Refining an antibody Fv against ribosomal protein uL10

The target was large ribosomal subunit protein uL10 from Buchnera aphidicola subsp. Acyrthosiphon pisum, and the binder was an antibody Fv. Every structure and effect described here was computed by modelling the interface, and none was measured.

Target sequence: MALSIHDKKIIVSKINKISNTALSAVTADLQGVCVNKINELRKSGREVGVKMSIVQNTLLSLAIKNTVFECLKKKLKGSTFIAYSMIHPGSGARLFKEFSKKNTQFKITGAAFEGKLLSILEINQLADMPTYKEAIIKLLLTWKMLIAGKLIYTLSAIKQKKETS

Starting design: VH: EVQLVESGGGLVQPGRSLRLSCTASGFTLDDDHIDWVRQAPGKGLEWVAEIHSSKYPTHTEYAESVKGRFTISRDDSKSIVYLQMNSLRTEDTALYYCTRYIVKDPFDEDKTEEAVWGKGTTVTVSS VL: DIQMTQSPSSVSASVGDRVTITCRASQSIYNNLNWYQQKPGKAPKLLIYKASNLASGVPSRFSGSGSGTDFTLTISSLQPEDFASYFCQQIDTLPLTFGGGTKVEME

Modelled complex:
Amino acid sequence: MALSIHDKKIIVSKINKISNTALSAVTADLQGVCVNKINELRKSGREVGVKMSIVQNTLLSLAIKNTVFECLKKKLKGSTFIAYSMIHPGSGARLFKEFSKKNTQFKITGAAFEGKLLSILEINQLADMPTYKEAIIKLLLTWKMLIAGKLIYTLSAIKQKKETS
Amino acid sequence: EVQLVESGGGLVQPGRSLRLSCTASGFTLDDDHIDWVRQAPGKGLEWVAEIHSSKYPTHTEYAESVKGRFTISRDDSKSIVYLQMNSLRTEDTALYYCTRYIVKDPFDEDKTEEAVWGKGTTVTVSS
Amino acid sequence: DIQMTQSPSSVSASVGDRVTITCRASQSIYNNLNWYQQKPGKAPKLLIYKASNLASGVPSRFSGSGSGTDFTLTISSLQPEDFASYFCQQIDTLPLTFGGGTKVEME
């Protein structure tokens, strides 16, 4: 569907506003991905504070000018699917990475974080960044492993004493 | 509730000026666009001018019939849009509406589109 | 400028009648067409947006169809409150342009 004049103006305004508050942005090419799968992805994004939309290159270029995401201009071709992470900076990259594993036609084309255009390695690092909850869970699991290790060592020491006495 | 209220209409002589105001309530004006549309007595609707957020490169637009004579402006802190009408002519006689058309947010596909119109303010230009 | 040609200019109809109003654009506007209802002394009210989508609070007896250059507004069973003027508006490009209107009046 072609965009009305008001659709175009709102897209530029909304994206500019989001670009001034978002923590990171990730772009992708949707060629060949079915609409039902994209709708599922957008739903998943809403649950973790990621705003996603398909945006024409010319409108997106206008909207990101003079923002920390202007560096993405070099990655914009045709219509771009963009995800803005609003709460946790890695959420968008993680969703796109996981979606790309299930949908081979979906290709991540770029990302920006802290005013810098990210390499493929940096995108993967952003995607793997733990949330606060995940960091707490990792800490608790580490404590459990340390406690269990001490018990095994202590039991081994007791067993050794019994065998020599 | 979203409302638009026009004011500033009246009777003026040709060549004079008049400033219309459109006061918005129930929403934040800074992201939105506002249009002026007029309806001459017994005639159809004619678009006059549009203003939107200053973030868009061309944030004001005018119909050819008013270009150079009318100026649209906005004061977001007061939620008011102005239409400054200079060098008025008899053919500018009309009921002037301000209107807001709300399109779907590209990031939220659940909303329907809406149009909000004011009641209008009458401008009569005659000797 | 995109010219909007609306027909008929008036319709005499009775409660219960099916009423059909058409708009033709001078060039393709895709689905970027709105329909409005306007009663005397009142502001216009949005009925249909983007050619076929029913606006909030509008009864289902109103429907819109068409794309490109030819568009139709249909009232399936006319009610007493539907006697009013109706007009289309293209929203594809500036200047925004309107159809000449159709007055639906009691026979």

Residues are numbered sequentially along each chain rather than by an antibody scheme, and binder residues are marked heavy or light.

The starting design sat along the helix near the target's N terminus. Heavy His33, Glu50, Tyr101 and Val103 and light Leu96 surrounded target His6, and heavy Glu50 also formed a salt bridge with target Lys9. Farther along, heavy Asp31 paired with target Lys14 and Lys17. CDR-H3 placed heavy Pro106 and Phe107 where the helix met a neighbouring strand, while the light chain covered the target's first few residues. Each step altered the running best, initially this design, and was compared with it.

1. The first step was heavy D31E + P106L. Heavy Asp31 in CDR-H1 had a hydrogen bond to target Ser13 besides its salt bridges. Heavy Pro106 lay against target Ile11 and Lys14, with backbone hydrogen bonds to target Arg42 and Ser53. The pair was predicted to impair binding severely and was dropped. The variant could not be placed reliably, so its contacts were unknown. Losing the rigid proline may have loosened CDR-H3, but the longer acid could also have contributed.

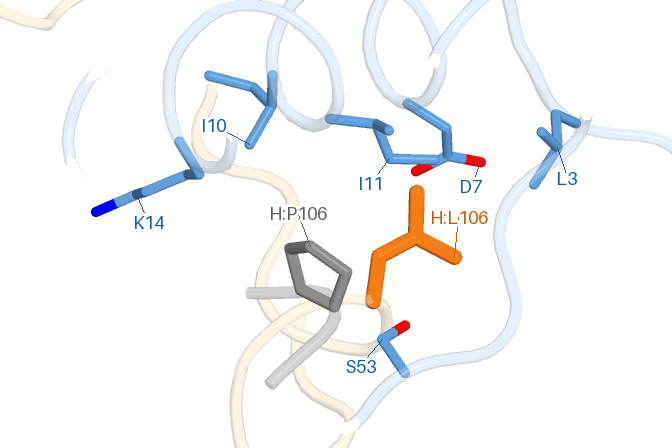
Heavy P106L is laid onto the starting pose near target Ile10, Ile11, Lys14 and Ser53, with the old side chain gray, the new one orange and target residues blue. Each close-up shows one of several predicted models, with close polar atoms joined by dashes; some don't hold up in repeat predictions, and the text doesn't count them.

2. Heavy I102L changed a CDR-H3 residue that had no consistent contact with the target. This replacement was predicted to improve binding, and the variant became the running best. The leucine made no consistent contact either. Elsewhere, heavy Asp31 gained a backbone hydrogen bond to target Ser13, heavy His33 lost its hydrogen bond to target His6, and heavy Asp105 let go of target Lys14. These shifts did not clearly explain the gain, though moving the side chain's branch away from the backbone may have eased the loop's conformation.

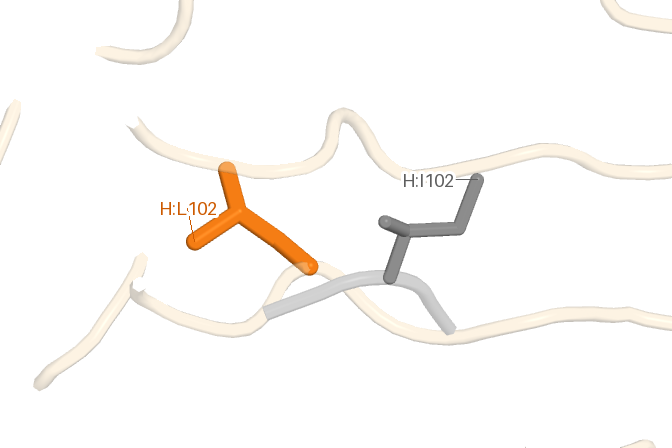
Heavy I102L is shown in close-up, with no target residue near enough to be drawn.

3. Heavy H33W enlarged a CDR-H1 ring that rested against target His6. It was predicted to impair binding, so the histidine stayed. The tryptophan hydrogen-bonded to target His6 and reached target Ile10, and heavy Asp105 regained its salt bridge. However, light Leu96 lost contact with target His6, and heavy Asp30 lost a salt bridge to target Lys17. The larger ring probably made its contacts at its neighbours' expense.

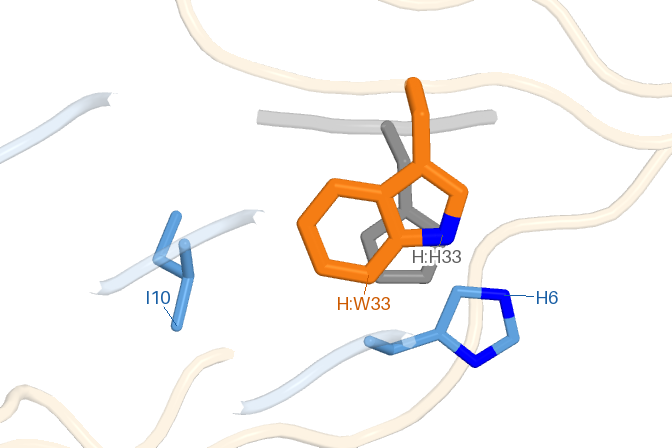
Heavy H33W is shown beside target His6 and Ile10.

4. Next came light N31Q + I91L. Light Asn31 in CDR-L1 touched target Met1, while light Ile91 in CDR-L3 lay against target Ser4 and shared a backbone-to-backbone hydrogen bond with target Ile5. Predicted binding was essentially unchanged, and neither replacement was kept. The glutamine only grazed target Met1, and the leucine retained the backbone bond without the side-chain packing. New contacts elsewhere, including hydrogen bonds from heavy His33 to target Ser13 and the backbone of target Lys9, may have offset these losses.

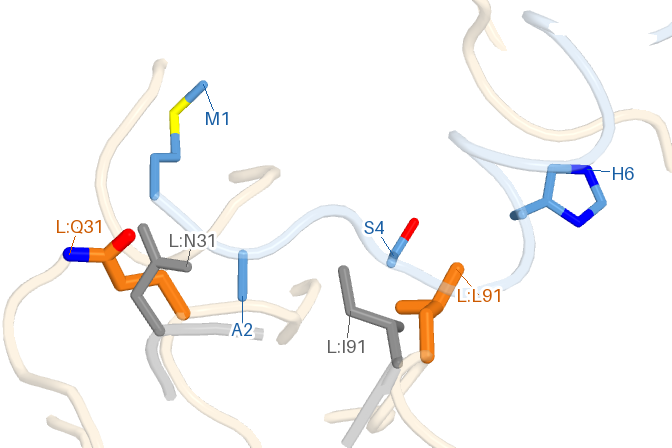
Light N31Q + I91L is shown with target Met1, Ala2, Ser4 and His6.

5. Heavy E50Q exchanged an acid for its amide in CDR-H2, where the glutamate hydrogen-bonded to target His6 and formed a salt bridge with target Lys9. The change was predicted to impair binding greatly and was rejected. No dependable model of the complex emerged. Glutamine is about the same size as glutamate and can still form hydrogen bonds, so the negative charge was probably what this site needed.

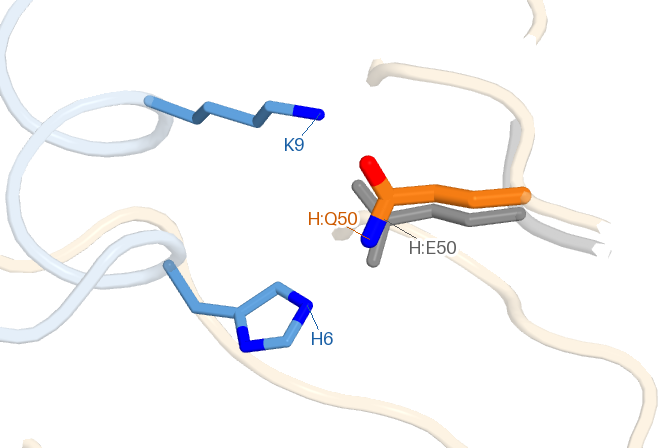
Heavy E50Q is laid onto the earlier design's pose beside target His6 and Lys9.

6. Heavy K55H + Y101A altered a CDR-H2 lysine that touched target Asn16 and a CDR-H3 tyrosine that touched target His6. Together they were predicted to improve binding, and both entered the running best. Heavy His55 lay across target Ser13, Asn16 and Lys17, and heavy Ala101 still reached target His6. Heavy Asp35 gained a hydrogen bond to target His6 and heavy Phe107 a backbone bond to target Arg42, although light Lys50 lost its salt bridge to target Asp7. Less positive charge beside a lysine-rich helix may have helped, as may less crowding around target His6, but the two effects could not be separated.

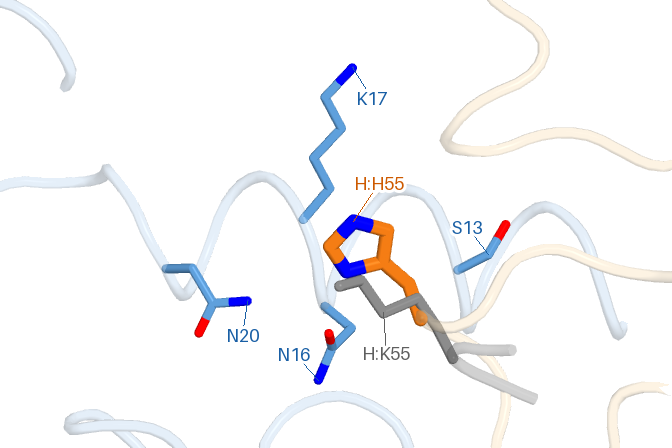
Heavy K55H is shown with target Ser13, Asn16, Lys17 and Asn20.

7. In heavy D35F + light N31Y, aromatic rings replaced the aspartate bonded to target His6 and the asparagine that now only brushed target Met1 and Ala2. The pair left predicted binding about level and was set aside. Heavy Phe35 and Glu50 both packed against target His6, light Tyr31 found no lasting contact, and the salt bridges of heavy Asp105 and light Lys50 returned. These gains may have compensated for the missing hydrogen bond.

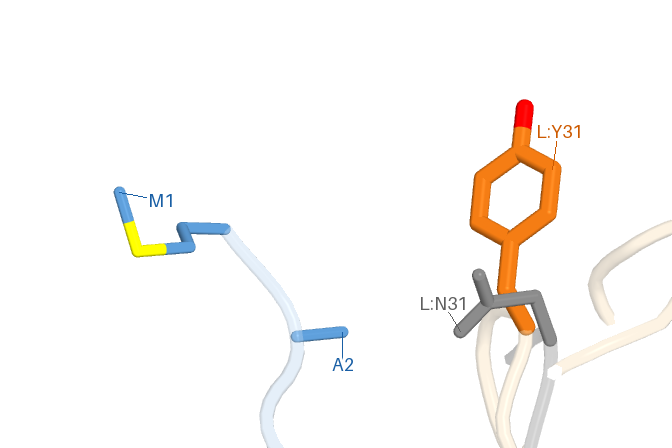
Light N31Y is shown near target Met1 and Ala2.

8. Light I91D + T93S changed two CDR-L3 residues: the isoleucine that contacted target Ser4 and the backbone of target Ile5, and a threonine that skimmed target Ile5. No appreciable change in binding was predicted, and the running best stood. Both new residues kept the old contacts, while light Leu94 met target Ile5 and light Lys50 paired again with target Asp7. Light position 91 had now tolerated both leucine and aspartate, probably because its hydrogen bond came from the backbone.

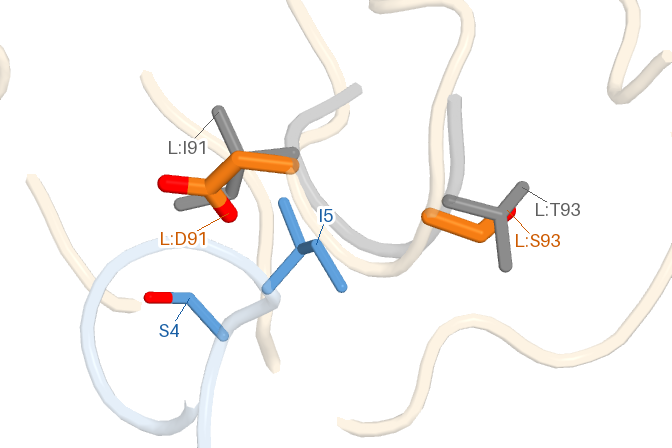
Light I91D + T93S is shown beside target Ser4 and Ile5.

9. Heavy D32I + V103W added hydrophobic bulk around target Ile10, which both old residues touched. The valine also contacted target His6. Binding was predicted to stay much the same, so neither replacement was carried forward. Both new side chains met target Ile10, and the tryptophan reached target Lys14 in place of His6. Heavy Phe107 and light Lys50 gained contacts, but two backbone hydrogen bonds from CDR-H3 and the salt bridge from heavy Glu113 to target Lys14 disappeared, suggesting an even trade.

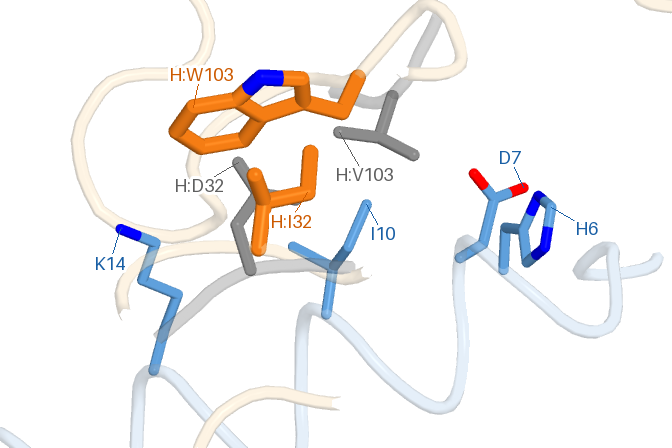
Heavy D32I + V103W is shown with target His6, Asp7, Ile10 and Lys14.

10. Heavy P57W replaced a CDR-H2 proline that sat against target Leu62. The tryptophan was predicted to impair binding and was not retained. It contacted target Val12 instead. Heavy Asp31 and His52 gained contacts with target Ser13, but heavy Asp31 lost its packing and salt bridge with target Lys17, and heavy Asp35 lost its bond to target His6. Exchanging a compact, rigid residue for a bulky one may have shifted the heavy-chain loops on the helix.

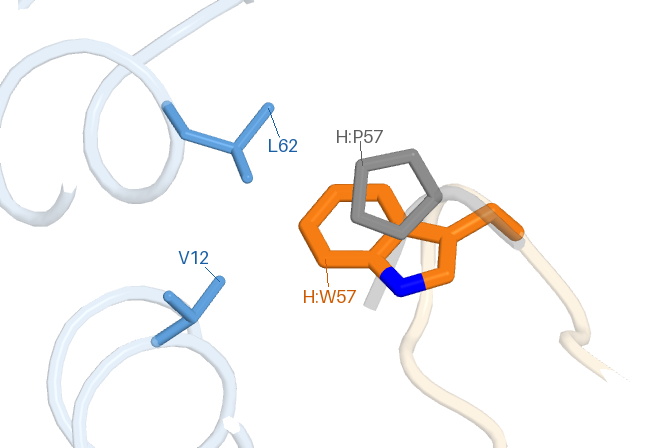
Heavy P57W is shown near target Val12 and Leu62.

11. Heavy Y56L + F107H changed two aromatic residues. The CDR-H2 tyrosine lay on target Lys9 and Val12, and the CDR-H3 phenylalanine nestled among target Lys14, Ile15, Ile18, Lys51, Met52 and Ser53. This combination was predicted to impair binding sharply and was discarded. The leucine touched target Val12 and Ser13. The histidine kept the backbone bond to target Arg42 and hydrogen-bonded to target Ser53, but packed only against target Ile18, and heavy Glu109 lost its salt bridge to target Arg42. A smaller, polar ring probably filled this largely hydrophobic pocket poorly, though losing the tyrosine may also have mattered.

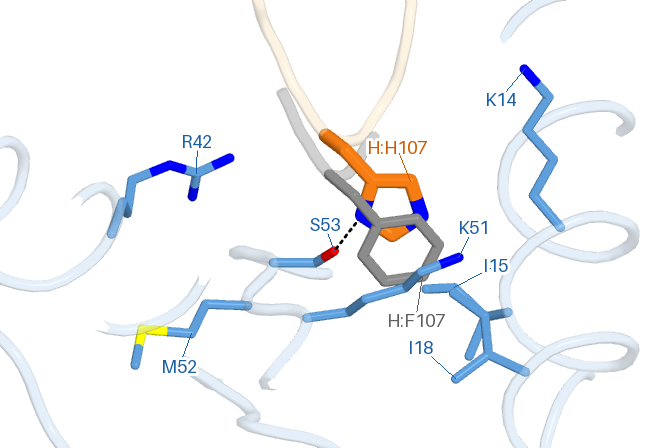
Heavy F107H is shown among target Lys14, Ile15, Ile18, Arg42, Lys51, Met52 and Ser53.

12. Light N31G removed a side chain in faint contact with target Met1 and Ala2. The predicted effect on binding was neutral, and the asparagine remained. The glycine had no stable contact, while light Lys50 regained its salt bridge to target Asp7. Variants with glutamine, tyrosine and glycine had all fared alike, suggesting that this peripheral position contributed little.

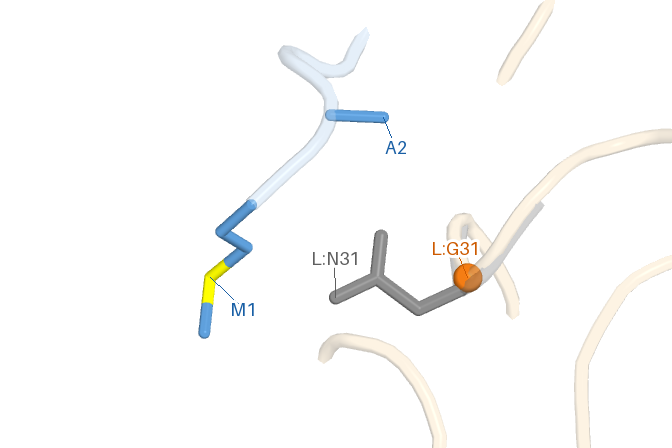
Light N31G is shown with target Met1 and Ala2.

13. Heavy F107I + light L96R altered the phenylalanine between the target's helix and strand, along with the CDR-L3 leucine beside target His6. The replacements were predicted to impair binding by a wide margin, and both were dropped. The variant's placement was too uncertain to assign contacts. Isoleucine may not have filled the space of the flat ring, and arginine may have brought unwelcome bulk and positive charge near target His6. Either could have accounted for the loss.

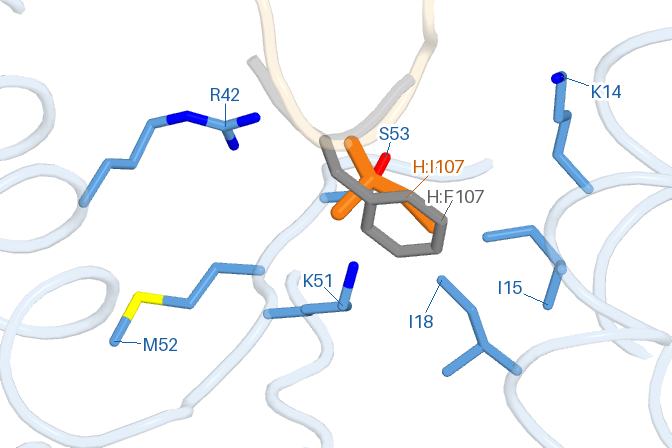
Heavy F107I is shown with target Lys14, Ile15, Ile18, Arg42, Lys51, Met52 and Ser53.

14. Heavy D32Y + K104P replaced the CDR-H1 aspartate that touched target Ile10 and a CDR-H3 lysine with a backbone hydrogen bond to target Asp7. The pair was predicted to improve binding and joined the running best. The tyrosine kept the contact with target Ile10 and added a hydrogen bond to target Lys14, which the isoleucine side chain in step 9 could not offer. The proline packed against target Asp7 and Ile10. Heavy Phe107 also reached target Tyr84, and light Lys50 paired with target Asp7. The tyrosine's reach and a stiffer CDR-H3 were both plausible causes, but neither was tested alone.

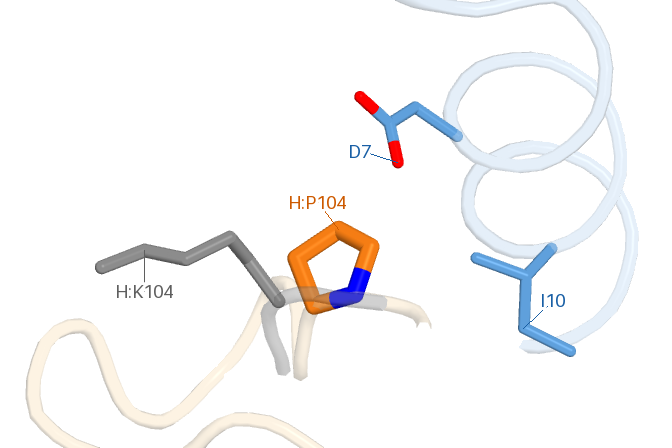
Heavy K104P is shown beside target Asp7 and Ile10.

The best design overall carried heavy D32Y + K55H + Y101A + I102L + K104P, a set predicted to improve binding greatly over the start.

Final design: VH: EVQLVESGGGLVQPGRSLRLSCTASGFTLDDYHIDWVRQAPGKGLEWVAEIHSSHYPTHTEYAESVKGRFTISRDDSKSIVYLQMNSLRTEDTALYYCTRALVPDPFDEDKTEEAVWGKGTTVTVSS VL: DIQMTQSPSSVSASVGDRVTITCRASQSIYNNLNWYQQKPGKAPKLLIYKASNLASGVPSRFSGSGSGTDFTLTISSLQPEDFASYFCQQIDTLPLTFGGGTKVEME

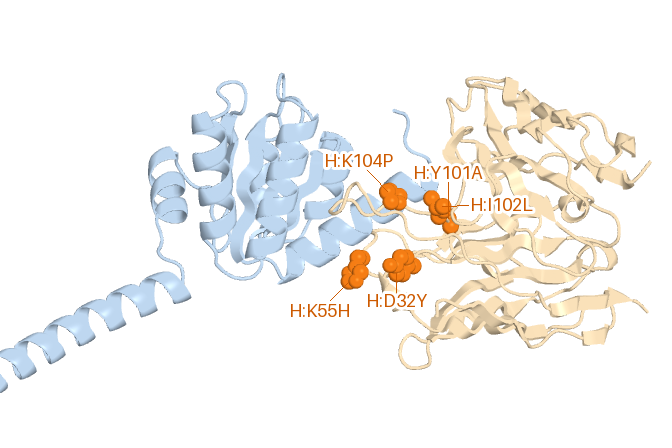
The final complex is shown with the target pale blue, the binder pale orange and the side chains that differ from the start as orange spheres.

Against this target, the predictions favored a binder that enclosed target His6 and met the basic face of the helix with acidic and polar side chains. The clearest single requirement was the negative charge of heavy Glu50 beside target His6 and Lys9. In the final model, heavy Asp31, Glu61, Glu109 and Glu113 supplied further salt bridges. The other apparent anchor was heavy Phe107, a hydrophobic aromatic ring against target Ile15, Ile18 and Met52, supported by heavy Pro106, although that evidence came from paired replacements.

Around these anchors, the predictions favored proline at heavy 57, leucine at heavy 102, histidine at heavy 55 together with a small alanine at heavy 101, and tyrosine at heavy 32 together with proline at heavy 104. Light positions 31 and 91 accepted varied side chains without predicted gain. The changes to avoid were neutralizing heavy Glu50 and placing tryptophan at heavy 33 or 57. Less certainly, the predictions also argued against replacing heavy Pro106, shrinking heavy Phe107 or putting a positive charge at light 96.